A tryptophan carried on a loop is the most distinctive residue of this site on the target, a ChrR-like cupin domain-containing protein from leotiomyceta. The site also takes in a strand that runs into a proline, and a stretch rich in serine and threonine. Facing it is a 74-residue minibinder that makes contact mainly through two helices. All structures and binding outcomes here are computed predictions, not measurements.

Target sequence: MPLVQQEFTTRSNHPPPGAAPVWTPQYGEWYSIGPGIWELLLNGERGSDKKSVLQWYDPGATSVTDEVITHTYIEEVCFIEGGLEDVTLGQSWSTGAYAYRLPGMKHGPYKASPHGCLQFVKLMPASE

Starting binder: GLSKAERKAKALARFLAWAKRLLKKAAKNLPPGSEEAKEEARLVFERLNQQMGVTEEQFIQFLKDNGLYDHFMN

Co-folded model of the target and the binder:
Amino acid sequence: MPLVQQEFTTRSNHPPPGAAPVWTPQYGEWYSIGPGIWELLLNGERGSDKKSVLQWYDPGATSVTDEVITHTYIEEVCFIEGGLEDVTLGQSWSTGAYAYRLPGMKHGPYKASPHGCLQFVKLMPASE
Amino acid sequence: GLSKAERKAKALARFLAWAKRLLKKAAKNLPPGSEEAKEEARLVFERLNQQMGVTEEQFIQFLKDNGLYDHFMN
């Protein structure tokens, strides 16, 4: 499904605390994309590298990769609640932090703050 | 603390446990060999590949080890 024009909608800001991994094909609901890591589709298609989503990281959830071999999209991120720590550097970012990542940029691993992390994420294909 | 390799191994174990749990739930809801089942396996593989560097061969073996191959790849 391509990106579509849309107006404001009301959505929950994160899944219920402590929720078990939720599998669902349904648009507009939080679904699991890793242990303690959740996604909610705002625009585009689940599994696409052309989409806009919210992501929620449970408190202390870890996102890991410093590998570049499978990352073919541009990633734009802004933190809305909580934050992430770069585990290697011990450096943290919180609400308002922004990242723009070209394919191949190494980053992380990250650990979500004790308050979790809610973020807006936009993916775009890098190829012409 | 833990080395980089030890952290990655622990994270991999968590991701594989998550994938197993998710796919076992999906198997209860999706017909064996259906296009819906194949798509869900593809999405889980992409998360494992993107987050942990799991290769397609490793994912196929993971499915076989957990009794999920016929449901999701056949």

At the start, the binder's first helix runs past target residues D66, V64, S32 to P35, P21 and the tryptophan, W23. Its second helix meets target R46, I33 and S63. Each trial makes one substitution in the baseline, the best design so far.

## Trial 1: R21A

Binder R21, in the first helix, rests against target P21. With alanine here, engagement will likely be enhanced, and R21A enters the baseline. A21 makes no lasting contact, but binder K25 now leans on P21, so removing the arginine may give its neighbour room.

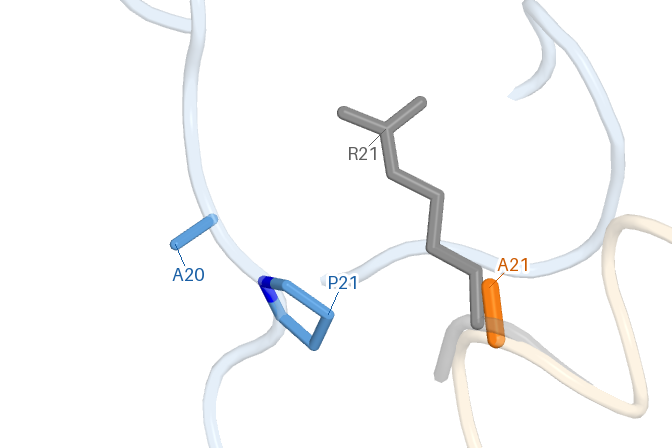
R21A beside target A20 and P21, with the old side chain gray, the new one orange and target residues blue. Dashes in these pictures mark polar contacts in a single prediction; the description keeps to bonds found in a majority of the models.

## Trial 2: W18R

Binder W18, in the first helix, covers target I33, G34 and P35 and hydrogen-bonds to S32. W18R is a large setback for predicted binding, so tryptophan stays. The variant cannot be placed reliably on the target. A flexible, charged chain is probably a poor substitute for a flat ring on this largely nonpolar patch.

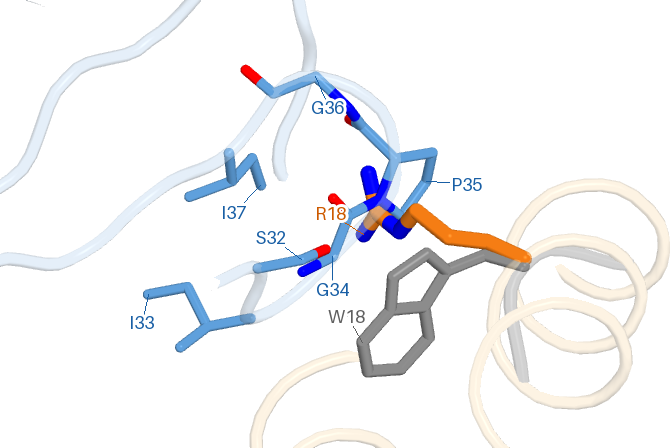
W18R laid onto the earlier design's pose, with target S32 through I37.

## Trial 3: F15W

One helical turn earlier, binder F15 touches target P35. The F15W variant is predicted to outperform the baseline and replaces it. W15 spreads across target I33, G34, P35 and I37, and the starting design's salt bridge from binder K4 to target D66 reappears. Glycine has no side chain, so G34 plausibly lets the broad indole lie close and bury more surface.

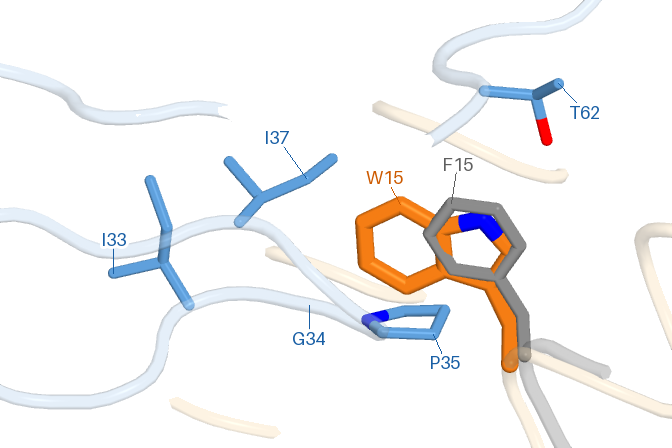
F15W with target I33, G34, P35, I37 and T62.

## Trial 4: W15A

W15A removes the binder ring that spans target I33 to P35 and I37. Engagement is expected to be severely impaired, and W15 is retained. Alanine only grazes P35, and the bridge from binder K4 to target D66 disappears. A methyl group presumably leaves most of the patch uncovered.

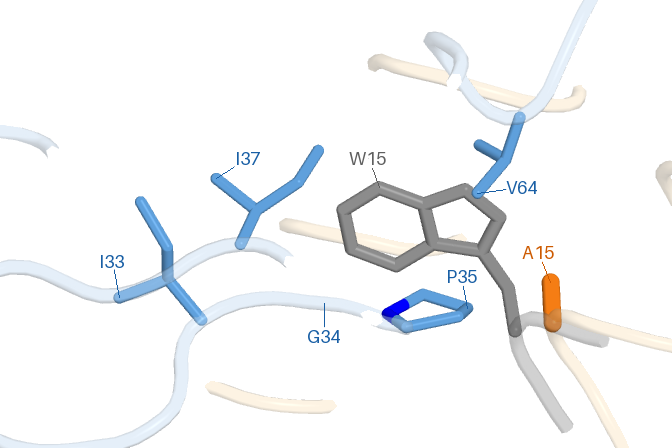
W15A with target I33, G34, P35, I37 and V64.

## Trial 5: R14F

Binder R14, in the first helix, hydrogen-bonds to target T62. Phenylalanine here is a major setback for modelled binding and is dropped. The binder shifts position, F14 just brushes target W23, and binder K4 loses target D66. The arginine's polar contact may help hold the helix in register, which a phenyl ring could not do in the same way.

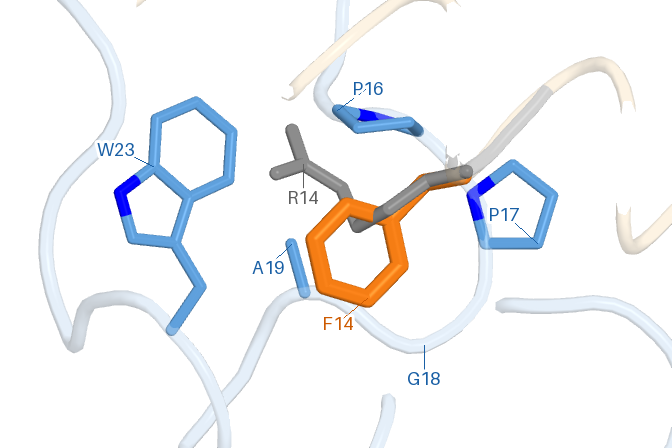
R14F with the old binder laid onto the new pose, showing target P16 through A19 and W23.

## Trial 6: L22V

Further along the first helix, binder L22 sits against target P21 and W23. The L22V variant's predicted binding parallels the baseline, which keeps leucine. Valine holds P21 but loses W23, while binder Q50 picks up target H71. The loss and gain may offset each other.

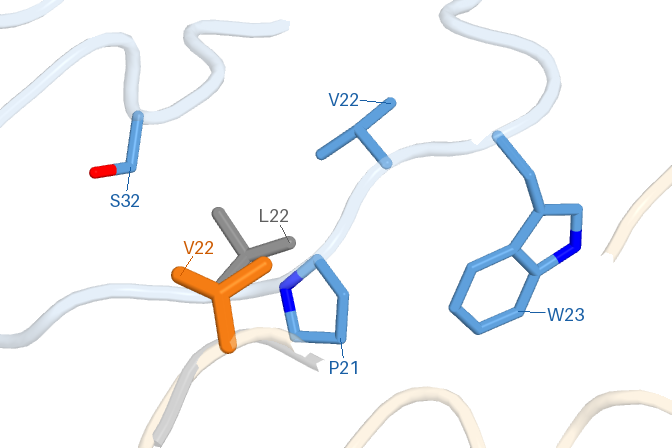
L22V with target P21, V22, W23 and S32.

## Trial 7: W18Q

W18Q puts an amide where the binder's indole bonds to target S32 and covers I33 to P35. Engagement will likely be greatly impaired, so the baseline stands. No dependable binding arrangement emerges. Glutamine can donate a hydrogen bond, which suggests that this ability alone is insufficient.

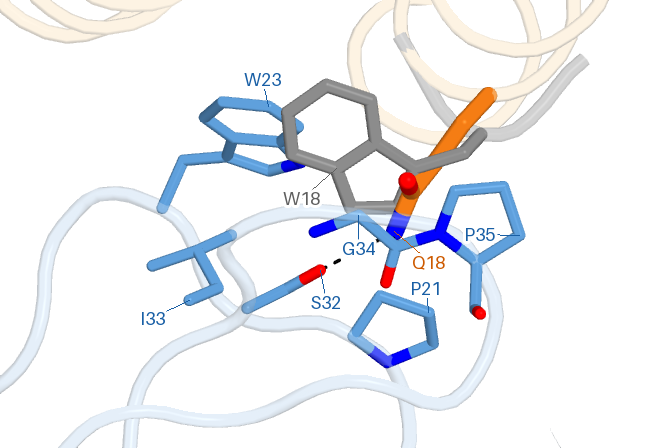
W18Q with target P21, W23 and S32 through P35.

## Trial 8: R47P

From the second helix, binder R47 lies against target I33 and hydrogen-bonds to its backbone. Proline is a predicted setback for binding and is not kept. P47 scarcely reaches I33. It cannot donate the hydrogen bond and may also strain the helix.

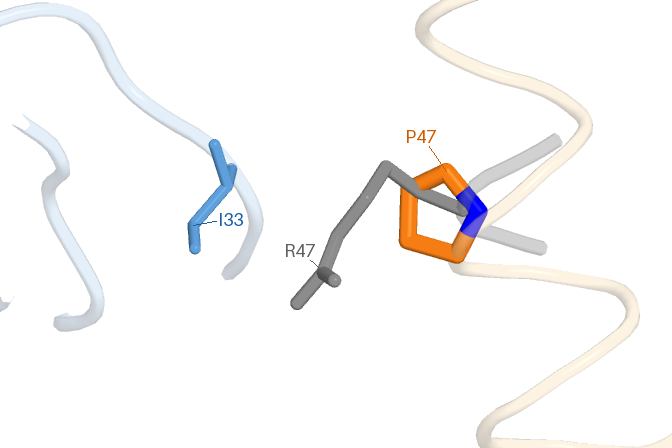
R47P beside target I33.

## Trial 9: K4M

Binder K4, early in the first helix, pairs with target D66. The K4M variant's computed binding roughly matches the baseline, and lysine stays. Methionine finds no stable partner, so this peripheral salt bridge seems to contribute little. Its loss is therefore unlikely to explain the results for W15A and R14F.

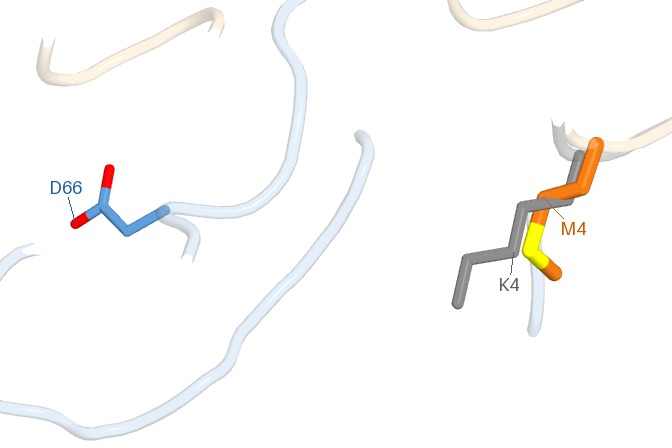
K4M beside target D66.

## Trial 10: Q51N

Binder Q51, in the second helix, touches target V64, hydrogen-bonds to its backbone and shares a main-chain hydrogen bond with T65. With asparagine, engagement will likely be preserved, and the baseline is unchanged. N51 keeps these interactions and also touches target S63, so the shorter amide apparently reaches far enough.

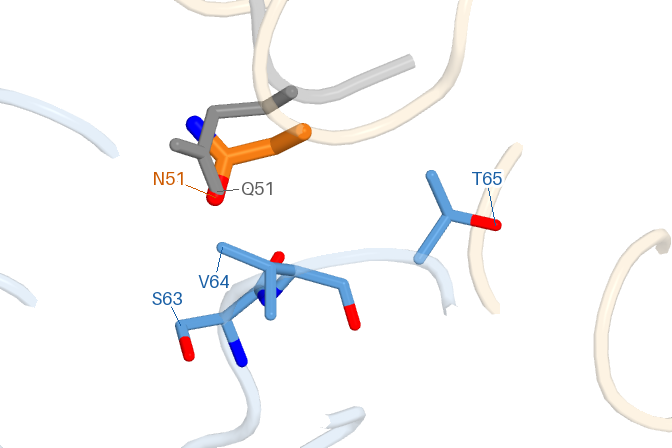
Q51N with target S63, V64 and T65.

## Trial 11: L30M

Binder L30, in the loop after the first helix, leans on target W23. L30M is predicted to be neutral for binding and is not carried forward. Methionine meets the same ring, suggesting that either nonpolar chain can cover it.

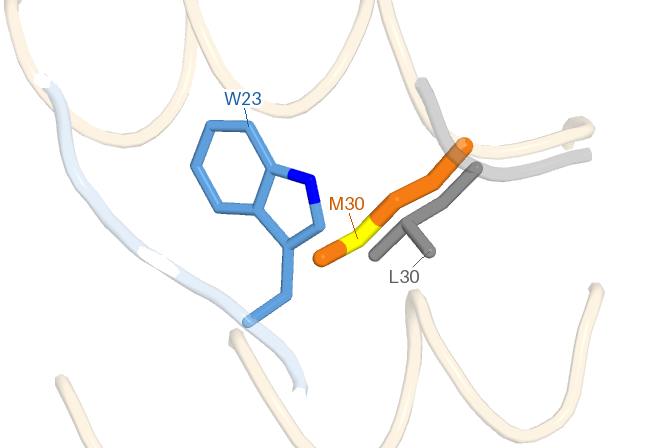
L30M beside target W23.

## Trial 12: L22W

L22W enlarges the binder side chain that contacts target P21 and W23. The variant is expected to underperform the baseline, so leucine remains. W22 keeps those partners and adds target S32, so the contacts do not explain the decline. Since the smaller valine is tolerated, crowding is one possibility.

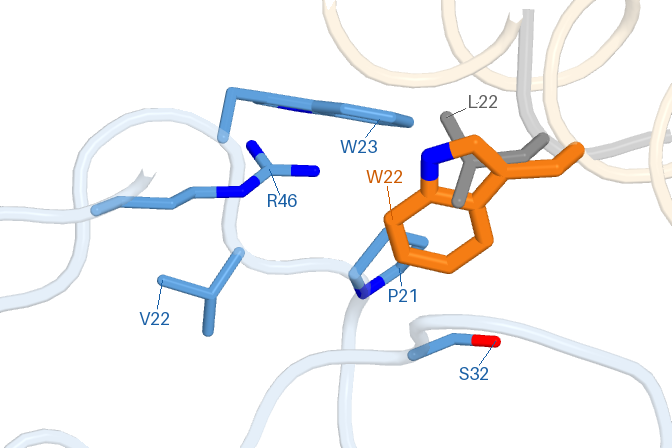
L22W with target P21, V22, W23, S32 and R46.

## Trial 13: K25S

Binder K25, late in the first helix, rests on target P21. If the binder takes on serine here, engagement will likely be enhanced, and K25S joins the baseline. S25 fits against target V22 and hydrogen-bonds to the W23 backbone, while binder L22 also gains V22. A short side chain with a hydroxyl seems well suited to approaching this loop's main chain.

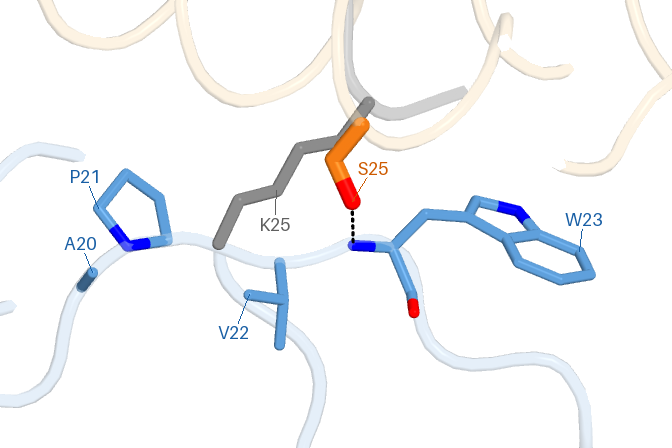
K25S with target A20 through W23.

## Trial 14: W15Y

W15Y changes the binder's aromatic cover over target I33, G34, P35 and I37. It is a setback for predicted binding, and tryptophan is kept. Tyrosine contacts only P35, as the original phenylalanine does. A single ring appears too small to span the patch.

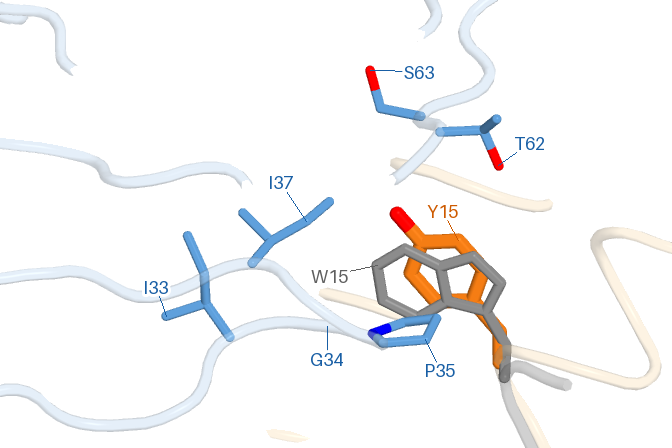
W15Y with target I33, G34, P35, I37, T62 and S63.

## Trial 15: R47W

R47W replaces the binder arginine that touches target I33 and bonds to its backbone. Predicted binding falls far below the baseline, which retains R47. W47 preserves both interactions, so its own contacts do not account for the drop. Binder W15 loses target I37, however, hinting that the added bulk disturbs packing nearby.

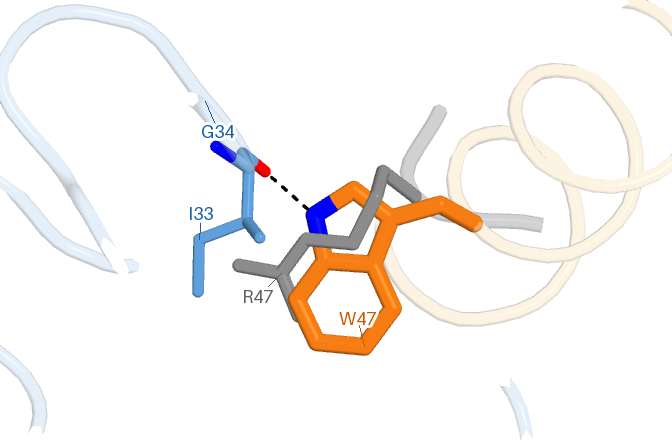
R47W with target I33 and G34.

## Trial 16: W18E

In the present baseline, binder W18 touches target P21 as well as I33 to P35, and bonds to S32. With glutamate, engagement will likely be severely impaired, so the substitution is rejected. The model gives no trustworthy placement. Burying a carboxylate against this mostly nonpolar surface would probably add to the cost of losing the ring.

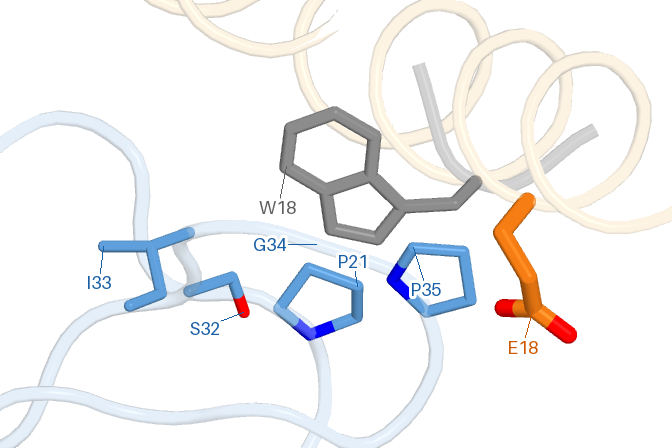
W18E with target P21 and S32 through P35.

## Trial 17: S25L

Binder S25 contacts target V22 and bonds to the W23 backbone. Leucine is a setback for computed binding, and serine stays. L25 lies against target P21 and W23, binder L22 trades V22 for P21, and binder M52 gains target V64. This new packing apparently fails to repay the lost hydrogen bond and fit against V22.

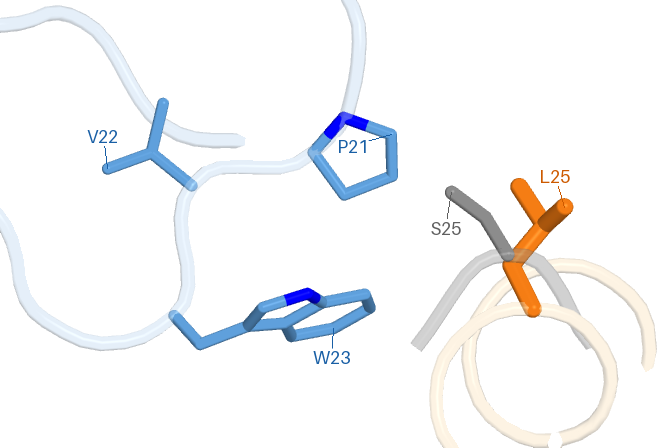
S25L with target P21, V22 and W23.

## Trial 18: W15T

W15T puts a small, branched residue where the binder covers target I33, G34, P35 and I37. The variant is predicted to underperform the baseline by a wide margin and is set aside. Threonine, like alanine, hardly reaches P35, consistent with a need for broad coverage.

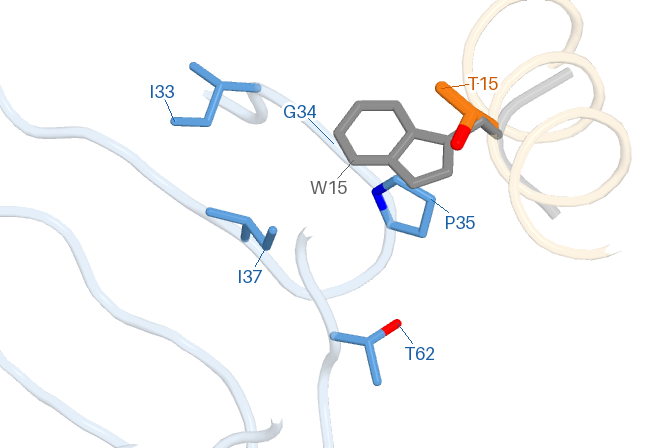
W15T with target I33, G34, P35, I37 and T62.

## Trial 19: W18N

W18N shortens the binder residue that bonds to target S32 and rests on P21 and I33 to P35. Engagement is expected to be greatly impaired, and W18 remains. Asparagine bonds to S32 and the G34 backbone and touches G34 and P35, but gives up P21 and I33. Binder R47 also loses its bond to target I33. Hydrogen bonding seemingly cannot replace the indole's surface.

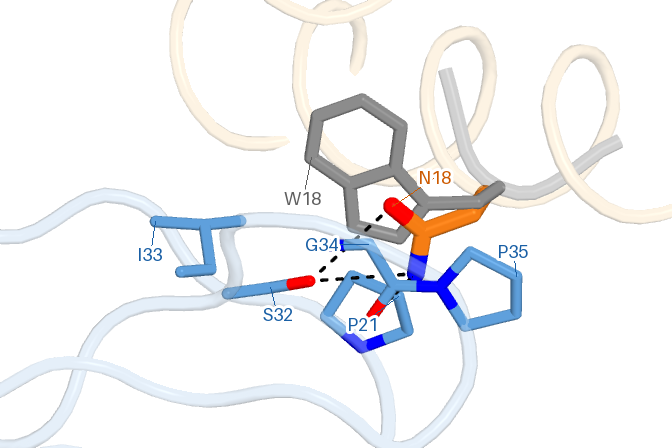
W18N with target P21 and S32 through P35.

## The resulting design

The best design combines F15W, R21A and K25S, and its predicted binding is far better than that of the start, with a confidently modelled interface.

Final binder: GLSKAERKAKALARWLAWAKALLKSAAKNLPPGSEEAKEEARLVFERLNQQMGVTEEQFIQFLKDNGLYDHFMN

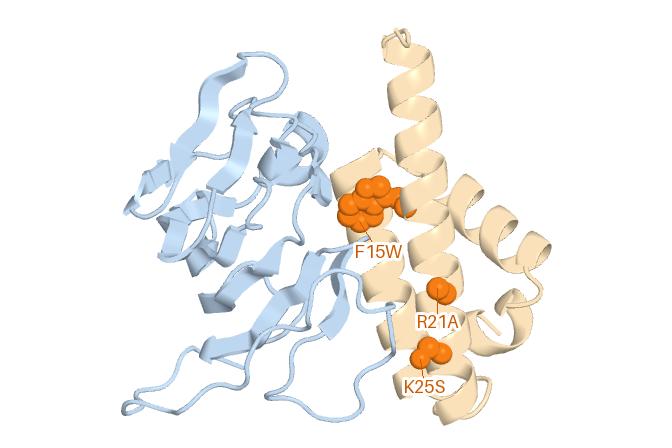
The final complex, with the target pale blue, the binder pale orange and the side chains of F15W, R21A and K25S as orange spheres.

## What the target wants

Above all, the predictions favor tryptophans at binder positions 15 and 18, covering target I33, G34 and P35. Smaller aromatics do less well at 15 and small residues far worse, while every charged or amide replacement tried at 18 is heavily penalized. Around this core they favor arginine at 14, bonding to target T62, and at 47, bonding to the I33 backbone. Phenylalanine at 14 and proline or tryptophan at 47 are best avoided.

Along the target's P21 to W23 loop, the models prefer modest side chains: alanine over arginine at binder position 21, leucine or valine over tryptophan at 22, and a hydrogen-bonding serine over lysine or leucine at 25. The edges look more forgiving, accepting methionine at 4 or 30 and asparagine at 51. Binder A26, N29 and E40 also meet target W23, E40 and L43 engage target R46, and Q50 bonds to target Y73, but their contributions remain untested.